The starting design is a 117-residue nanobody modelled against a cytochrome b5 heme-binding domain-containing protein from a yeast. It sits with CDR2 against a largely aromatic patch, while CDR1 and CDR3 reach charged and polar residues nearby. All structures, and every gain, loss or neutral result described here, are computed rather than measured.

Target sequence: MTRSQLALYNGEDKPEMYVAIKGYVYDVTSNAKSYGPGKAYHSLVARDCSRMLGMNILNVAKLYPEDGNSATNEPNHRRSEIDTWSVSDLTERQQATVDKWELFFKKRYRIVAVIVDHGFKTV

Starting nanobody sequence: QVQLQESGGGLVQAGGSLRLSCAASGSTLSDYSAGWYRQAPGKQRELVAVILLTLPSYADSVKGRFTISRDNAKNTVYLQMDSLRPEDTAVYYCNAWTLDPSGPDYWGQGTQVTVSS

Numbering runs sequentially along each chain and follows no antibody scheme. In CDR2, binder V50, L52, L53 and L55 together cover target Y41, W101 and F104 and their neighbors, and binder T54 hydrogen-bonds to target W101. Binder D31 in CDR1 forms a salt bridge with target R108, and binder D105 in CDR3 forms another with target K33. Each round makes one edit to the parent sequence, meaning the best design so far.

Round 1 tests D100E in CDR3, where the binder's aspartate only grazes target S30. Incorporating D100E is predicted to leave affinity about the same, and the parent sequence is kept. The glutamate makes no lasting contact with the target, although elsewhere binder L55 gains contact with target L44 and binder S57 hydrogen-bonds to the backbone of target A40. Lengthening an acidic side chain that has no real partner probably changes little.

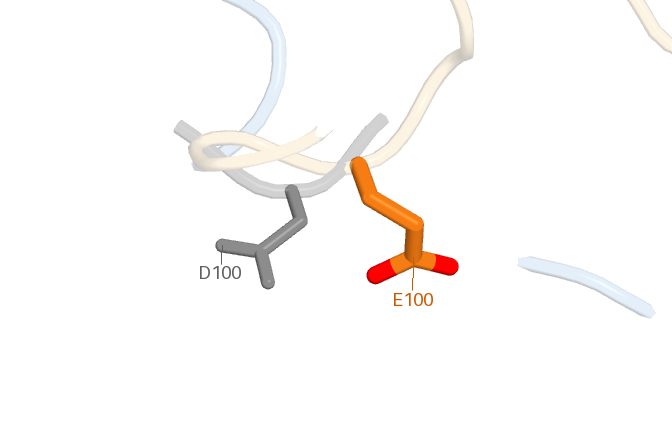
Binder D100E, with no target residue near enough to draw; in the close-ups the old side chain is gray, the new one orange and target residues blue. Dashes in these pictures mark polar contacts in a single prediction; the description keeps to bonds found in a majority of the models.

Round 2 tests W97E in CDR3, where the binder's tryptophan lies against target K33. Predicted binding moves sharply upward, and W97E enters the parent sequence. The glutamate has only marginal contact with that lysine, and binder L99 loses its contact with target Y109. The L55 and S57 contacts seen in round 1 appear again, but they brought no benefit there. A negative charge may suit the surroundings of the lysine better than a bulky ring, though no new salt bridge forms and the contacts do not explain so large a gain.

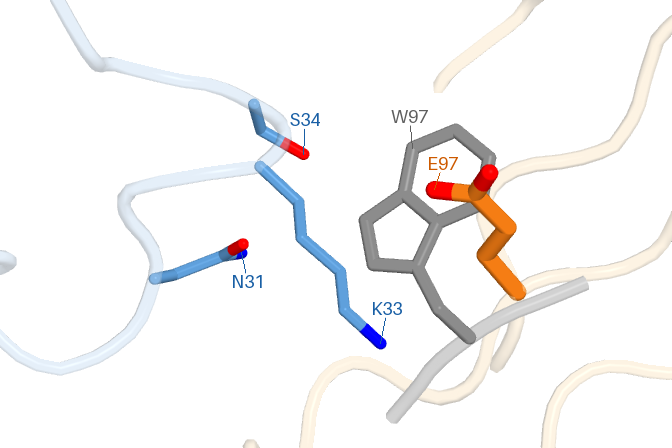
Binder W97E with target N31, K33 and S34.

Round 3 tests L52Y in CDR2. The binder's leucine nestles against target Y41, W101 and F104, and its backbone hydrogen-bonds to Y41. In the model, L52Y hurts binding severely, and it is discarded. The tyrosine keeps all of those contacts and also touches and hydrogen-bonds to target Y35. More contacts thus need not mean a better design. The larger, more polar side chain may crowd a hydrophobic site that leucine already fills.

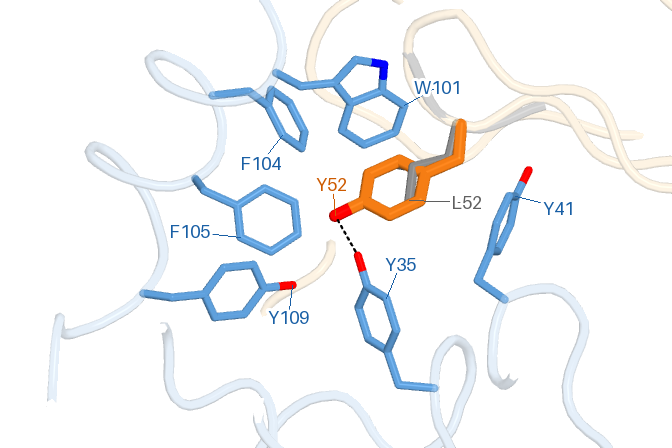
Binder L52Y with target Y35, Y41, W101, F104, F105 and Y109.

Round 4 tests S57D in CDR2, where the binder's serine rests on target A40 and Y41 and hydrogen-bonds to the A40 backbone. The change greatly decreases the binder's predicted affinity and is not kept. The aspartate touches target A40 and L58 but loses the hydrogen bond and the Y41 contact, while binder L55 loses target L44. A charged aspartate cannot donate a hydrogen bond as serine can, and placing it beside nonpolar residues probably adds to the cost.

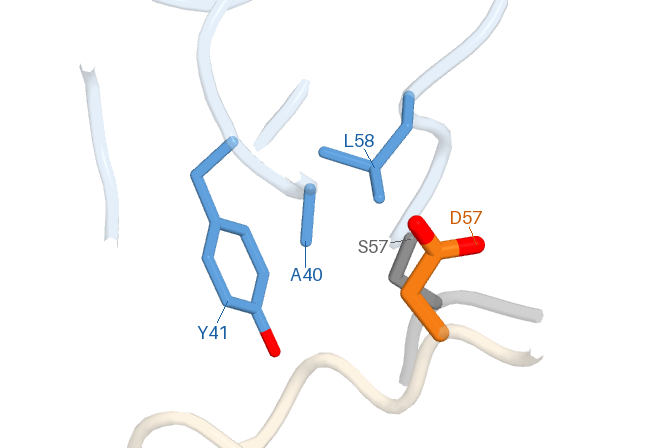
Binder S57D with target A40, Y41 and L58.

Round 5 tests P56S, replacing a CDR2 proline that only brushes target Y41 and L58. The calculation suggests much poorer binding, and the parent sequence stands. The variant cannot be placed reliably on the target, so its contacts are unknown. Proline restricts the backbone, and its role here may be to hold the neighboring binder residues in shape.

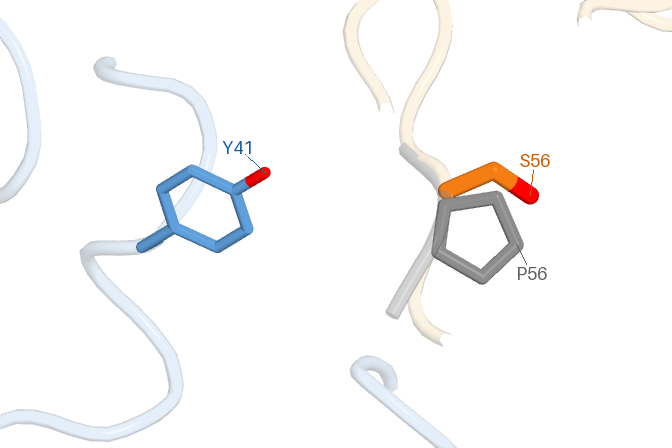
Binder P56S with target Y41.

Round 6 tests L55F in CDR2. The binder's leucine is surrounded by target Y41, L44, N56, L58 and W101, and its backbone hydrogen-bonds to Y41. With L55F, the nanobody is expected to be a far looser partner, and the edit is dropped. No dependable binding pose emerges. Phenylalanine is also hydrophobic, so the likely difficulty is fitting a broad, rigid ring into a space suited to leucine.

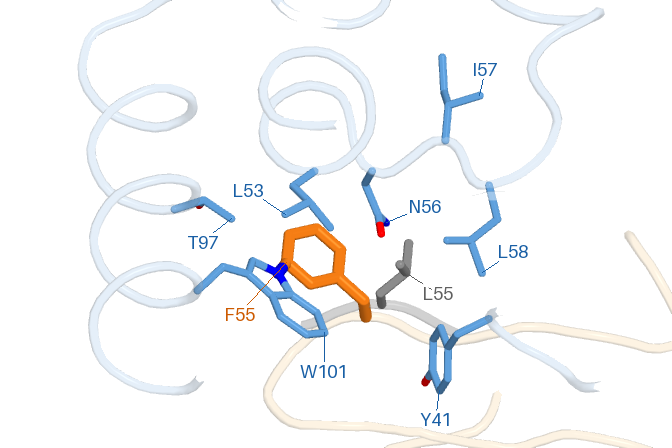
Binder L55F with target Y41, L53, N56, I57, L58, T97 and W101.

Round 7 tests L53S in CDR2, where the binder's leucine lies across target K100, W101 and F104 on one helix. Incorporating L53S is predicted to reduce affinity greatly, so the leucine stays. Serine reaches only target W101. Binder T54 gains a backbone hydrogen bond to target N56 but loses its hydrogen bond to target W101 and its contact with target T97, and binder L55 loses target L44. The small polar side chain probably leaves part of the helix uncovered and unsettles the loop.

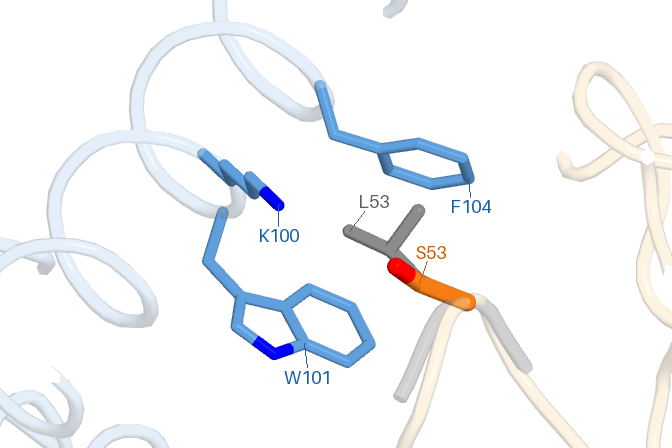
Binder L53S with target K100, W101 and F104.

Round 8 tests V50F in CDR2, where the binder's valine sits against target Y41. The computed direction for binding is steeply downward, and the parent sequence is unchanged. Despite its size, phenylalanine makes only glancing contact with that tyrosine. The ring probably cannot occupy the space that the compact valine uses, so the added bulk yields less packing.

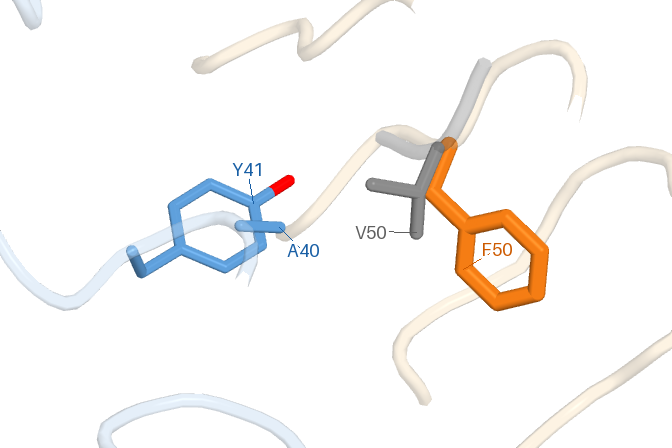
Binder V50F with target A40 and Y41.

Round 9 tests L55H, returning to the binder leucine enclosed by target Y41, L44, N56, L58 and W101. Evaluated in the model, L55H hurts binding heavily and is set aside. As with phenylalanine, the variant has no trustworthy pose. Histidine is flat and polar, which plausibly mismatches this mostly hydrophobic pocket in both shape and chemistry.

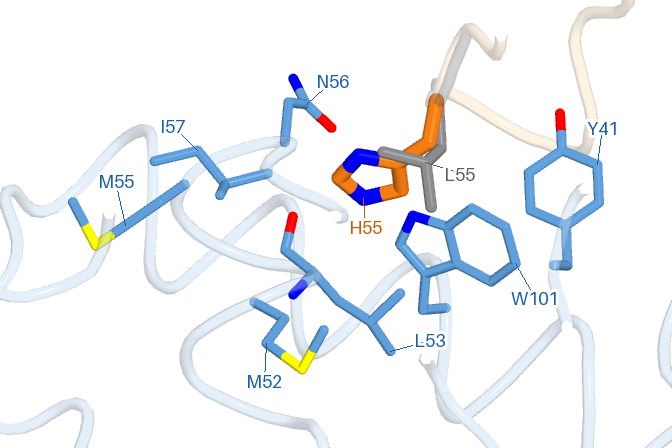
Binder L55H, laid onto the earlier design's pose, with target Y41, M52, L53, M55, N56, I57 and W101.

Round 10 tests P101S in CDR3, where the binder's proline leans on target S30. The change increases predicted affinity, and the parent sequence becomes W97E/P101S. The serine forms two kinds of hydrogen bond with the backbone of target S30, one through its own backbone and one through its hydroxyl. Backbone hydrogen bonds also appear from binder G103 to target K33 and from binder T54 to target N56. Proline has neither a backbone NH nor a hydroxyl, so serine probably lets the loop pair with this polar edge of the target.

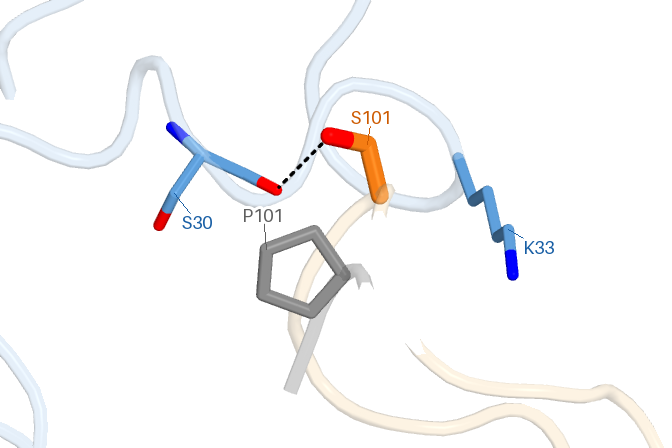
Binder P101S with target S30 and K33.

Round 11 tests S33A in CDR1. This binder serine hydrogen-bonded to target S34 in the starting design, but in the parent sequence it only skims target S34 and Y41. The calculation suggests better binding, and S33A is carried forward. Alanine remains in faint contact with target S34, and no new interaction accounts for the gain. One possibility is that removing a hydroxyl with no partner on the target makes this position cheaper to bury.

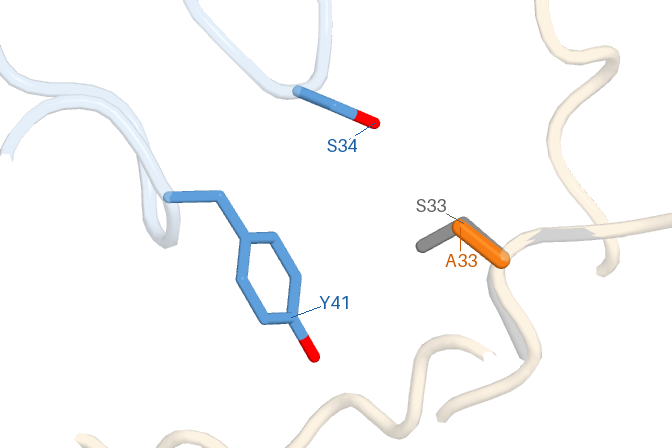
Binder S33A with target S34 and Y41.

Round 12 tests L53I, at the binder leucine that spans target K100, W101 and F104. With L53I, the target is expected to find the nanobody a much looser partner, and the edit is rejected. Isoleucine touches the same three residues, so the contacts do not explain the loss. It matches leucine in size but branches closer to the backbone, which may disturb the loop or the detailed fit against the helix.

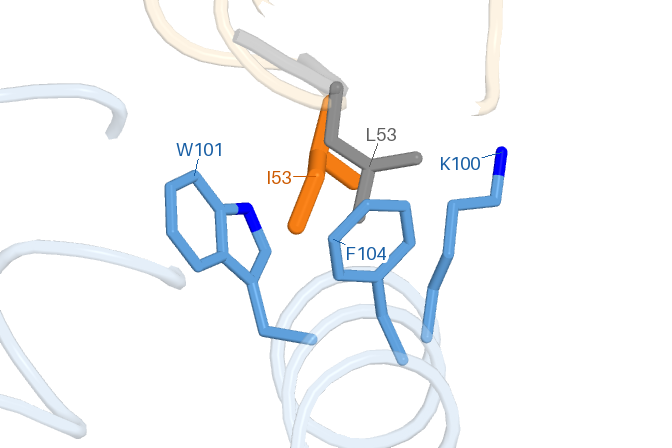
Binder L53I with target K100, W101 and F104.

Round 13 tests L52Y on the parent sequence that now carries W97E/P101S/S33A. The binder's leucine still contacts target Y41, W101 and F104 and keeps its backbone hydrogen bond to Y41. Incorporating L52Y is again predicted to reduce affinity sharply, and it is not adopted. The tyrosine retains those contacts, touches target Y35 and this time hydrogen-bonds to both target Y35 and Y109. The same result in two backgrounds suggests that these bonds do not repay the cost of accommodating the ring.

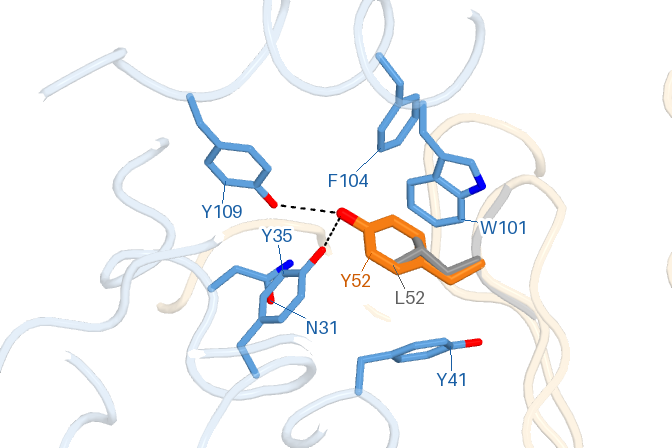
Binder L52Y with target N31, Y35, Y41, W101, F104 and Y109.

Round 14 tests L55S, placing a small side chain where the binder's leucine meets target Y41, L44, N56, L58 and W101. Predicted binding falls steeply, and the parent sequence is retained. Once more the model finds no convincing placement. Serine probably leaves the pocket underfilled. Together with phenylalanine and histidine, it suggests that this site needs both the shape and the hydrophobicity of leucine.

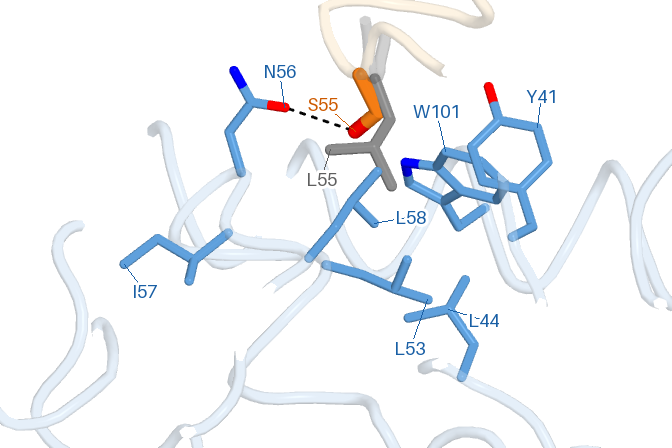
Binder L55S with target Y41, L44, L53, N56, I57, L58 and W101.

Round 15 tests G103S in CDR3, where the binder's glycine hydrogen-bonds to target K33 through its backbone. In the model, G103S helps binding, and it joins the parent sequence. Serine keeps that bond, and the backbones of binder T98 and D100 now hydrogen-bond to the same lysine. Binder D105 loses its packing against target K33, though it still forms the salt bridge, and binder S57 loses contact with target Y41. The serine side chain adds no contact itself, so it may act by steadying a loop shape that wraps around the lysine.

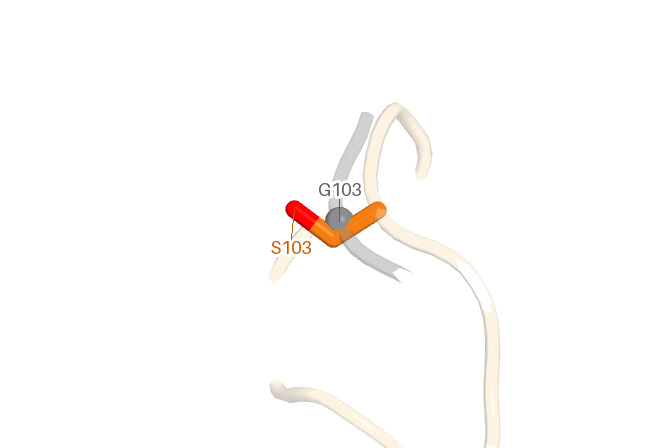
Binder G103S, with no target residue near enough to draw.

Round 16 tests L53F, again at the binder leucine lying over target K100, W101 and F104. The change decreases predicted affinity, though less severely than serine or isoleucine did in their rounds, and it is not kept. Phenylalanine touches the same three residues. Binder S57 regains contacts with target A40 and Y41, but binder T54 loses its hydrogen bond to target N56 and its contact with target T97, and binder L55 loses target L44. The ring probably covers the helix while nudging the adjacent binder residues out of place.

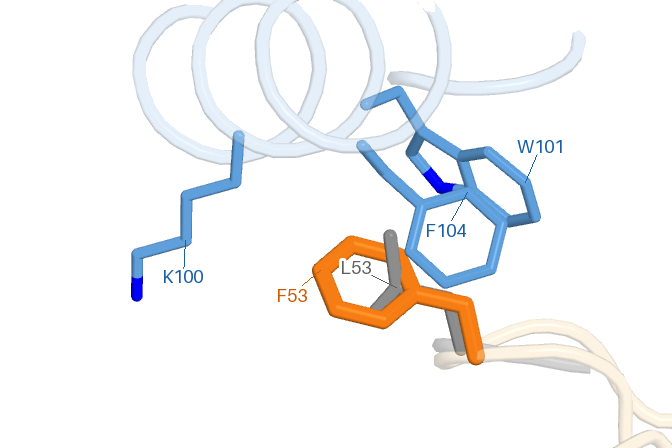
Binder L53F with target K100, W101 and F104.

The best design overall is S33A/W97E/P101S/G103S. It is predicted to bind far better than the starting design, and its interface is modelled with confidence.

Final nanobody sequence: QVQLQESGGGLVQAGGSLRLSCAASGSTLSDYAAGWYRQAPGKQRELVAVILLTLPSYADSVKGRFTISRDNAKNTVYLQMDSLRPEDTAVYYCNAETLDSSSPDYWGQGTQVTVSS

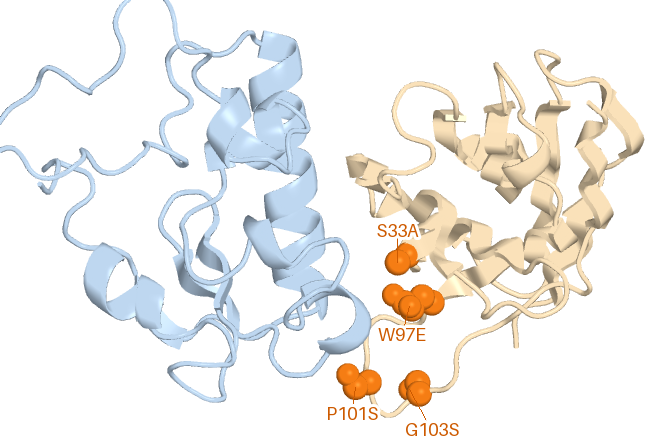
The whole final complex, with the target pale blue, the binder pale orange and the side chains that differ from the start shown as orange spheres.

The predictions favor a binder that covers target Y41, W101 and F104 with closely fitting aliphatic side chains: valine at binder position 50 and leucine at 52, 53 and 55. They also favor keeping binder P56, probably for loop shape, and a small uncharged serine at 57. Every edit tried in CDR2 lowers predicted binding, including those that add hydrogen bonds or preserve side-chain size. The changes to avoid there are rings in place of the valine or leucines, serine at 53, 55 or 56, isoleucine at 53 and aspartate at 57.

Around target S30 and K33, the predictions favor a polar CDR3, with glutamate in place of tryptophan at binder position 97, serine at 101 and 103, and backbone groups free to hydrogen-bond to the lysine. Binder position 100 accepts either acidic residue, and alanine is preferred to serine at binder position 33. The favored design also retains the hydrogen bonds from binder T54 to target N56 and W101 and the salt bridges from binder D31 to target R108 and binder D105 to target K33, although no round tests those binder residues directly.